Substitutions in a minibinder designed against an archaeal cupin protein

The target was a cupin type-2 domain-containing protein from a Candidatus Woesearchaeota archaeon, possibly a single domain of it. The site spanned β-strands and adjoining loops, mixing charged and hydrophobic side chains. All structures and binding effects were computed, not measured, and may be mistaken.

Target sequence: MQNVTRGKIWGNTSTIFNKNNVEIARIEVKTGGYCSKHKHAHKFNFFFVEFGKLEVTIFRPDAGQVIEDVTVVEAGGSTYVEPNLYHKFKALENTVAYEVYWIELDVNDIEREVVGGMEELK

Starting binder, 88 residues: QIRIRRRNGLTEEQQQQQQQQQQQQQDDDYDDGGDESDRRMLRNLQPYLRELERQKRRALRNGTLTPEKRRRYDRNISKLRRIIRDLQ

Folding the sequences together gives this model.
């Protein structure tokens, strides 16, 4: 797959993995940069913050109103957005993060020939 | 009818530069991942659906398609077909 960095007003995004039902992107978000308020009907969107601080807001319908569910994700932290929920992110510092998008499928397909363990290395 | 004209303290040159920056920002921001991400997913899901269909046929041929595996393949294939239809 093609790993192309794309410029955005808030920074940049690069797709680093894109196969089947999964995509991973690395983003750099400038302090104060924010994305559009948008949603994906079928995809989960997971965020992991490597550096900086990213505010993720999920707009949840509740009893005819909208609740703003705000999570501030610091380095080493993560959060996710379920399908069909409006959301946006905003960088509170210069931020490097990873987004994982996926469509959930019913999988249980592991087969083991040899179990894992520890190998003694010099 | 009221017409409100607000001065922002900028010269004509500064206003023109600000307008050019706003237009460039709108063009960049328009490409911020929504529709493009869905188009990329659509391109991947079509061959993925075909791969699941092949895996199901091979499991049937090899005698390894249990009723549980068959139901799982059928659910996933049906879900992918619906999503592909929605994204088109």
């Amino acid at each position: 797959m093609q790993n192309v960095t794309r410029g955005k007003i808030w920074g940049n995004t690069s797709t680093i993995f894109n196969k089947n039902n999964v995509e991973i992107a690395r983003i750099e978000v400038k302090t104060g940069g924010y994305c559009s308020k948008h949603k994906h009907a079928h995809k989960f969107n997971f965020f992991f913050v490597e550096f900086g601080k990213l505010e993720v807001t999920i707009f949840r319908p509740d009893a005819g109103q909208v609740i703003e569910d705000v999570t501030v994700v610091e380095a080493g932290g993560s959060t996710y957005v379920e399908p069909n929920l409006y959301h946006k992110f905003k960088a509170l510092e210069n931020t490097v993060a990873y987004e994982v998008y996926w469509i959930e499928l019913d999988v249980n397909d592991i087969e083991r020939e040899v179990v894992g363990g520890m190998e003694e290395l010099k | 009818q009221i017409r409100i004209r607000r001065r922002n303290g900028l010269t004509e040159e500064q206003q023109q530069q600000q307008q050019q920056q706003q237009q460039q920002q709108q063009d960049d921001d328009y490409d911020d991942g929504g529709d493009e991400s869905d188009r990329r997913m659509l391109r991947n899901l079509q061959p993925y659906l075909r791969e699941l269909e092949r895996q199901k046929r091979r499991a049937l041929r090899n005698g390894t398609l249990t009723p549980e595996k068959r139901r799982r393949y059928d659910r996933n294939i049906s879900k992918l077909r619906r999503i592909i239809r929605d994204l088109q």

The starting binder used a loop to reach target Lys8 and Ser36. Its second and third helices lay against target Asn20, Asn21, His40, His42, Lys43 and the stretch from Ile103 to Asp106. Each mutant was built on, and compared with, the current lead, initially this design.

The first mutant was D29V+D32N+D38E+Y48Q. Binder Asp29 grazed target Ile9, Asp32 hydrogen-bonded to target Ser36, Asp38 engaged target His40 and Lys43, and Tyr48 rested on target Asn20, Asn21 and Leu105. Predicted affinity was lower. Val29 met target Ile9, but the bonds made by Asp32 and Asp38 vanished and Gln48 missed target Leu105, losses that probably outweighed the gain.

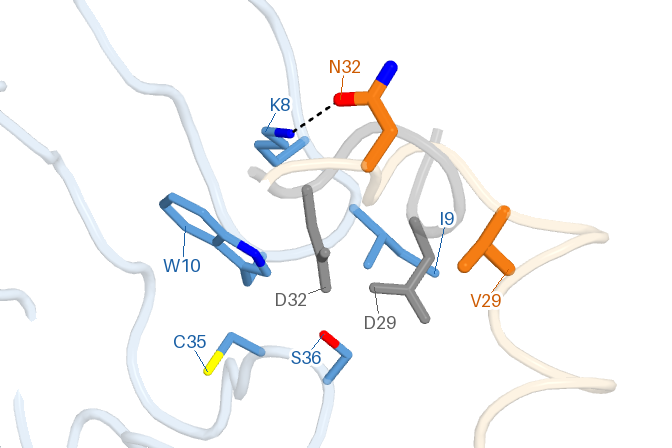
D32N and D29V near target Lys8, Ile9 and Ser36, with old side chains gray, new ones orange and target residues blue. Here and below, any dashes link polar atoms that lie close in one sampled model; a bond that most other predictions lack is treated as absent in the text.

D32L+R40S+Y48E+N76S replaced binder Asp32 and Tyr48 again, along with Arg40, salt-bridged to target Glu23, and Asn76, which contacted target Leu105 and Asp106. Computed binding went down sharply. No reliable pose emerged, so the responsible substitution could not be identified.

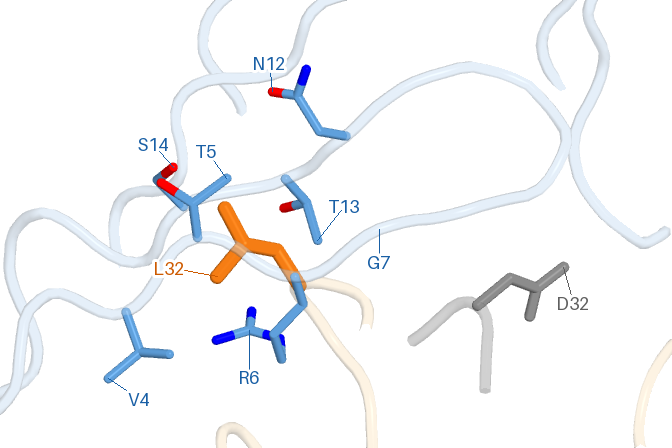
D32L overlaid on the earlier pose, near target Arg6, Asn12 and Thr13.

In D28K+D31P+Y48W+R72T, binder Tyr48 changed alongside Asp31, which paired with target Lys8, Asp28, which brushed it, and Arg72, which lay on target Asp106. The mutant was predicted to bind far worse and could not be placed with confidence. Removing acids near the target lysine may have contributed.

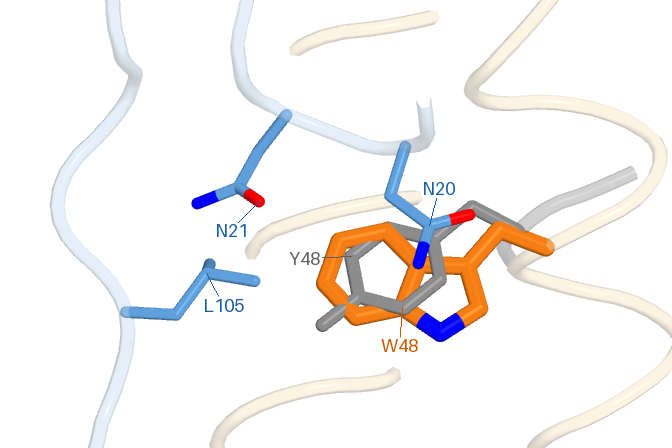
Y48W with target Asn20, Asn21 and Leu105.

I4R+N8T+Q15F+Q19M altered positions in the binder's strand and first helix that had no steady target contact. It was predicted to boost binding and became the current lead. Phe15 settled against target Lys37, Phe59, Val66 and Tyr86, with Met19 beside it on target Lys37 and Tyr86. Arg4 formed a salt bridge with target Asp69, despite lying near target Arg60, while Thr8 made only slight contact. The binder's strand now paired with the target strand running from Val66 to Glu74. Covering a hydrophobic patch plausibly helped, although no substitution was tested alone.

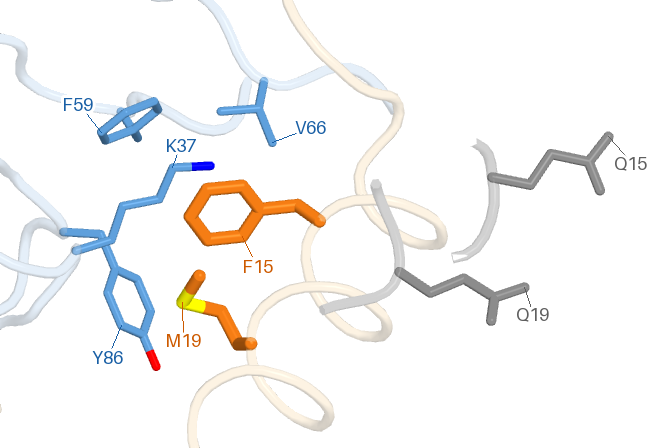
Q15F and Q19M with target Lys37, Phe59, Val66 and Tyr86, the old binder overlaid on the new pose.

R4V+R7P+G34A+I83V changed binder Arg4 and Arg7, salt-bridged to target Asp69 and Glu68 respectively, Gly34, which skimmed target His38, and Ile83, on target His42 and Ile103. The set was predicted to be tolerated, with binding about level, and was not kept. Both salt bridges disappeared, but Val4 made a backbone bond to target Val70, Ala34 reached target His38, and Val83 preserved the isoleucine's contacts. The strand's charge pairs thus appeared replaceable.

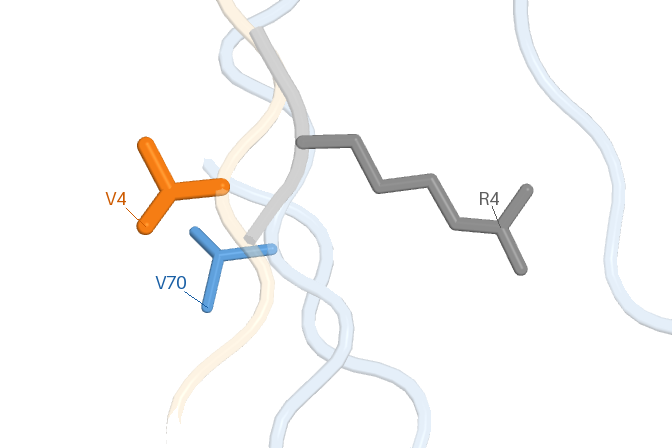
R4V beside target Val70, the old binder overlaid on the new pose.

F15K+G33P+S37H+R75K involved binder Phe15 on the hydrophobic patch, Gly33 near target His40, Ser37, bonded to target Lys43, and Arg75, paired with target Asp106. It was predicted to be severely damaging. The pose shifted, Lys15 and Pro33 held no steady contact, and Lys75 lost the salt bridge, though His37 bonded to target Glu23 and Tyr101. Lysine was probably a poor match for a nonpolar patch bordered by target Lys37.

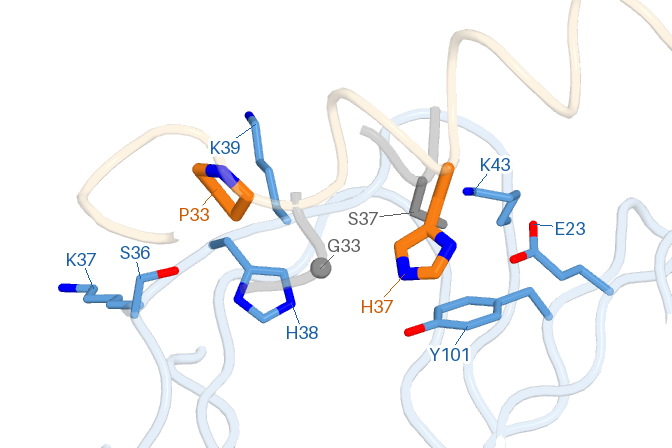
S37H and G33P near target Glu23, Lys43 and Tyr101.

Next came Q1R+R7W+T8V+G9L. Binder Gln1, Arg7 and Gly9 made backbone bonds to target Glu74, Glu68 and Val66 respectively, while Thr8 was peripheral. The mutant was predicted to bind worse. Arg1 bonded to target Gly76, Trp7 lay on target Ile67 and Val8 on target Glu68, but the original backbone bonds were lost, as was that of binder Arg3. Disturbed strand pairing was a likely cause.

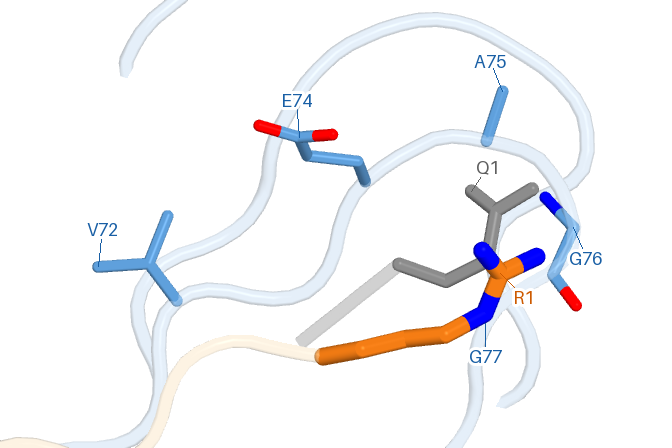
Q1R near target Glu74, Gly76 and Gly77.

L10R+D31N+D32E+Y48P replaced binder Leu10 and Asp31, whose backbones bonded to target Val66 and Lys8 respectively, Asp32, on target Trp10, Cys35 and Ser36, and the helical Tyr48. Predicted affinity was much lower, with no dependable pose. Proline, which lacks a backbone NH, may have disrupted the second helix.

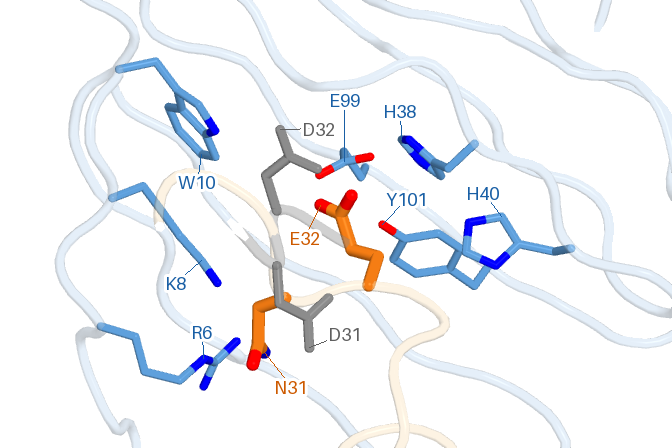
D32E and D31N overlaid on the earlier pose, near target Lys8, Trp10 and His38.

In R6K+G9K+D32L+L80F, the binder residues exchanged were Arg6, on target Ile67 and Asp69, Gly9 and Asp32, bonded as before, and Leu80, on target Leu105. The combination was predicted to diminish binding greatly. The complex was too uncertain for contacts to explain why.

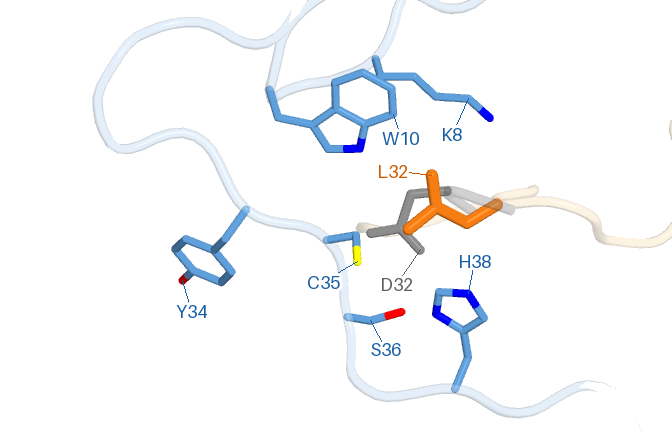
D32L overlaid on the earlier pose, near target Trp10, Cys35 and Ser36.

T11S+Q22D+D31Q+I83S affected binder Thr11, just touching target Gly64, Gln22, bonded to the backbone of target Lys37, Asp31 at target Lys8, and Ile83 on target His42 and Ile103. Computed binding went down. Asp22 gained a salt bridge to target Lys37, but Ser83 no longer reached target Ile103, and the binder's loop lost its bonds to target Lys8 and Ser36. Unlike valine, serine may have been too small and polar at position 83.

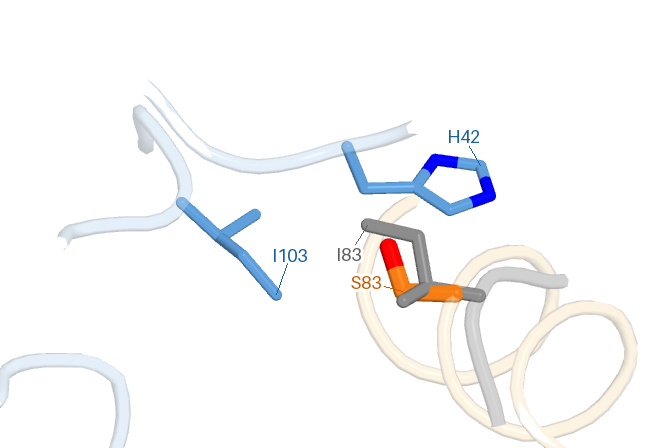
I83S with target His42 and Ile103.

R6L+R7V+F15Y+R40M exchanged binder Arg6 and Arg7 along target Ile67 to Asp69, Phe15 on the patch, and Arg40 opposite target Glu23. Predicted affinity fell steeply. Leu6 took over the backbone bond to target Glu68, suggesting a slipped strand. Tyr15 bonded to that glutamate but left target Lys37 and Tyr86, and Met40 traded the salt bridge for contact with target Thr15. The added hydroxyl may have drawn the ring partly off the patch.

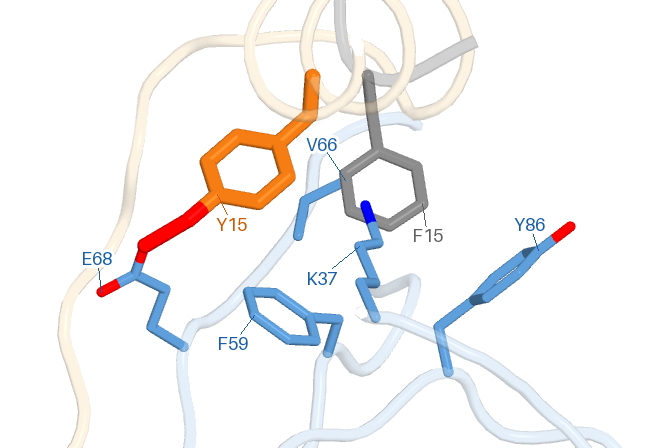
F15Y among target Lys37, Phe59, Val66, Glu68 and Tyr86.

I2A+R6F+R7N+Q18F changed the same two arginines, plus binder Ile2, on target Thr71 and Val73, and Gln18, hydrogen-bonded to target Lys37. It was predicted to be damaging. The strand again appeared to slip, with Phe6 bonding to target Glu68, but slippage had also accompanied unchanged binding earlier. The lost packing of Ile2 and hydrogen bond of Gln18 may therefore have mattered more.

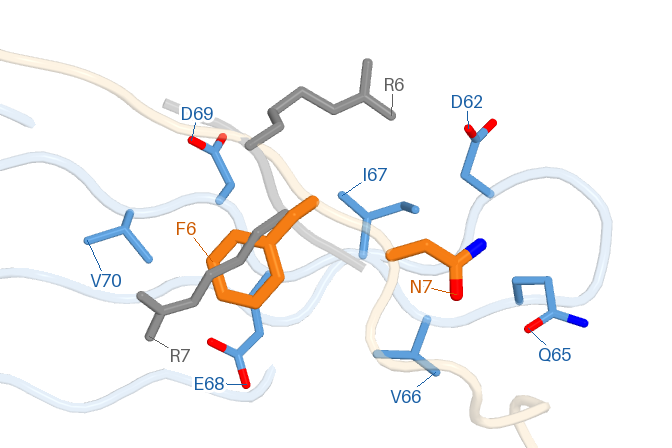
R6F and R7N along target Val66 to Val70.

R7M+L10N+N44L+K79E replaced binder Arg7 and Leu10 in the paired strand, Asn44, bonded to target Asn18, and Lys79, bonded to the backbone of target Glu104. The result was predicted to bind worse. Asn10 kept its backbone bond, but Met7 made little contact, Leu44 merely leaned on target Asn18, and Glu79 on target Leu105. The loss of hydrogen bonds from both helices was a plausible reason.

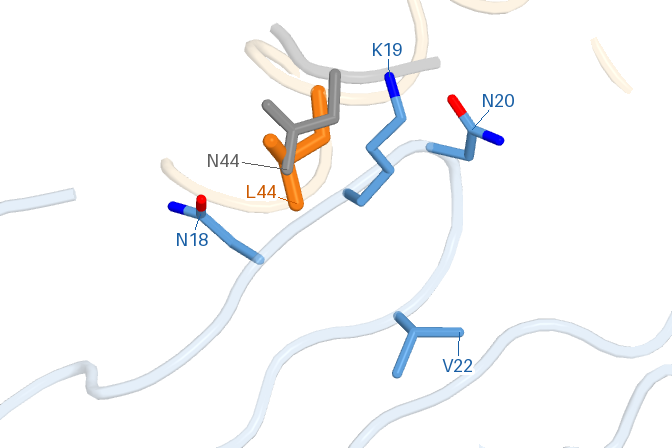
N44L near target Asn18, Lys19 and Asn20.

L10F+D32N+Y48D+L87S revisited binder Leu10 at target Val66, Asp32 at target Ser36 and Tyr48 at target Asn20, Asn21 and Leu105, and included Leu87, on target His42. Computed binding dropped heavily. Phe10 stayed paired and Asn32 switched to target His38, while Asp48 retained only target Asn20 and Ser87 lost contact. Short polar side chains probably covered too little surface.

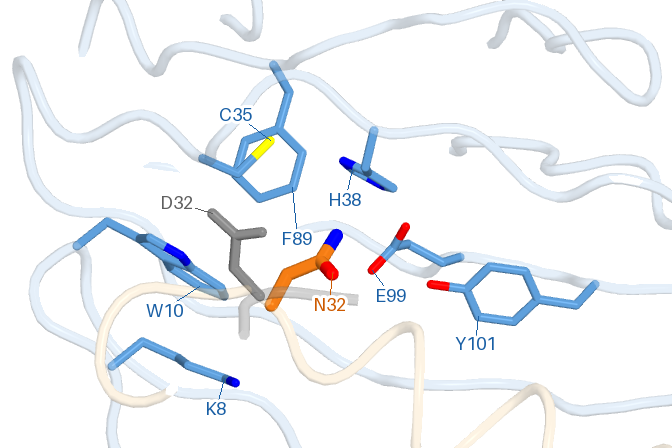
D32N near target Trp10, Cys35 and His38.

In Q22D+S37W+M41Y+R72M, the original binder residues were Gln22 at target Lys37, Ser37 at target Lys43, Met41 on target Asn21 and Ile103, and Arg72 on target Val107. Predicted affinity was far lower. Every replacement found contacts, including Trp37 on target Tyr101 and Tyr41 bonding to the target backbone, but Ser37's hydrogen bonds were gone and binder Asp38 released target His40. The large rings may have crowded the second helix.

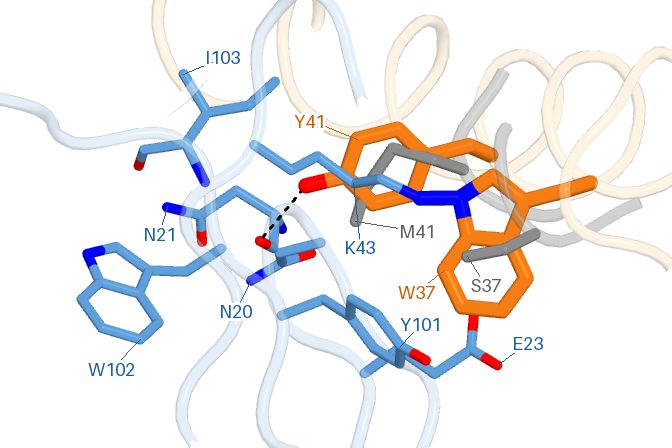
M41Y and S37W near target Asn21, Lys43, Tyr101 and Ile103.

G33E+G34A+N44S+L87Y replaced binder Gly33 and Gly34, both grazing target His40, Asn44, at target Asn18 and Asn20, and Leu87, on target His42. It was predicted to be advantageous and became the current lead. Glu33 formed salt bridges with target Arg6 and Lys8, Ala34 met target His38, and Tyr87 stayed on target His42. Ser44 kept the bond to target Asn18 and added one to the backbone of target Asn20. Charge complementarity and a steadier helix without the glycines may both have helped, though G34A had also appeared in a mutant with unchanged predicted binding.

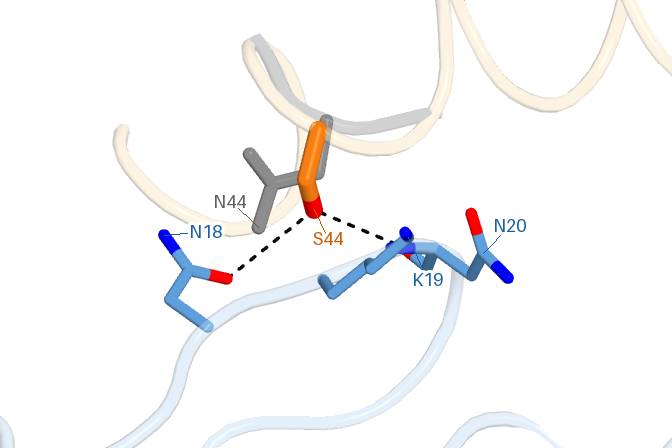
N44S with target Asn18, Lys19 and Asn20.

E33D+D38P+R75M+K79A altered binder Glu33, bridging target Arg6 and Lys8, Asp38, at target His40 and Lys43, Arg75, at target Asp106, and Lys79, at target Glu104. It was predicted to diminish binding substantially. The shorter Asp33 reached only target Arg6, Pro38 made no steady contact, and Met75 and Ala79 could not reproduce their predecessors' polar bonds. Lost charge pairs and a proline within the helix probably acted together.

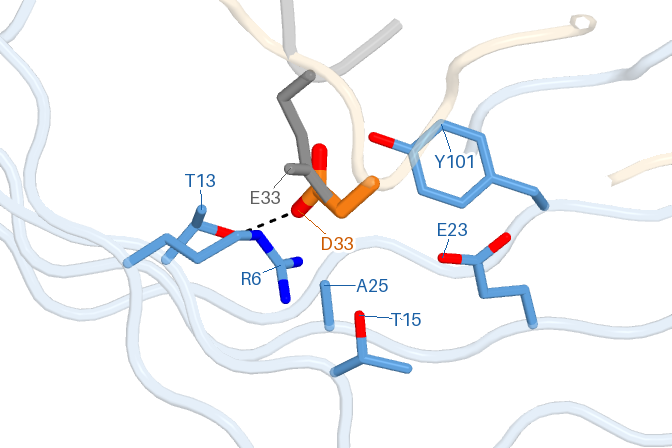
E33D near target Arg6 and Thr13, the old binder overlaid on the new pose.

R4Y+D32M+E33M+L45H changed binder Arg4, paired with target Asp69, Asp32, now only brushing target Ser36, Glu33 at the target's basic pair, and Leu45, on target Asn21 and Ile103. This mutant was predicted to bind much worse. Tyr4 moved to target Val70, Met32 had no steady contact, and Met33 touched target Lys8 without a salt bridge. His45 kept the leucine's partners. Since replacing Arg4 had been tolerated earlier, the missing charge at position 33 or a polar ring against target Ile103 seemed likelier causes.

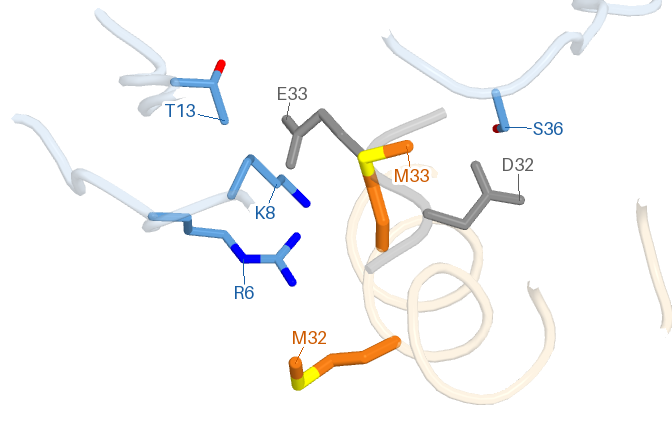
E33M and D32M near target Arg6, Lys8, Thr13 and Ser36.

The best design overall carried I4R+N8T+Q15F+Q19M and G33E+G34A+N44S+L87Y. It was predicted to bind far better than the starting binder, with a confidently modelled interface.

Final binder: QIRRRRRTGLTEEQFQQQMQQQQQQQDDDYDDEADESDRRMLRSLQPYLRELERQKRRALRNGTLTPEKRRRYDRNISKLRRIIRDYQ

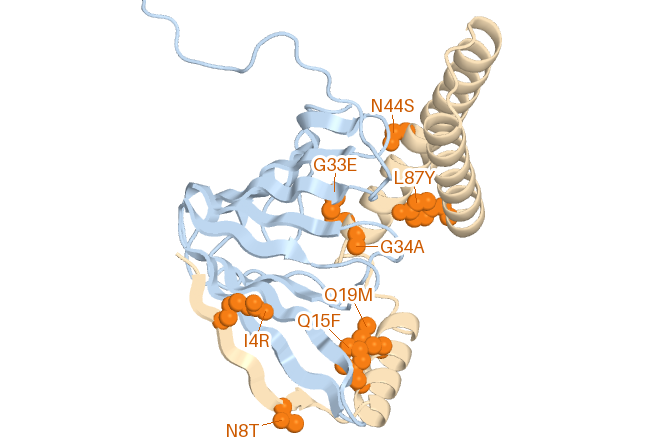
The final complex, with the target pale blue, the binder pale orange and side chains differing from the start as orange spheres.

With the caveat that substitutions were always tested in groups, the predictions favored a binder strand paired along target Val66 to Glu74, and hydrophobic Phe15 and Met19 covering the patch around target Phe59 and Tyr86. In the binder's second helix they favored glutamate at 33 for target Arg6 and Lys8, aspartate at 38 for target His40 and Lys43, arginine at 40 for target Glu23, and small hydrogen-bonding residues at 37 and 44. Binder Met41, Leu45, Tyr48, Leu80 and Ile83 supplied the packing around target Asn21, Ile103 and Leu105, with Arg75 opposite target Asp106 and a large side chain at 87 on target His42. The predictions disfavored mutants with prolines in the second helix, rings at binder position 37, lysine or tyrosine at 15, or replacements of binder Asp32 or Tyr48, and generally those that gave up polar bonds from the helices for nonpolar contact.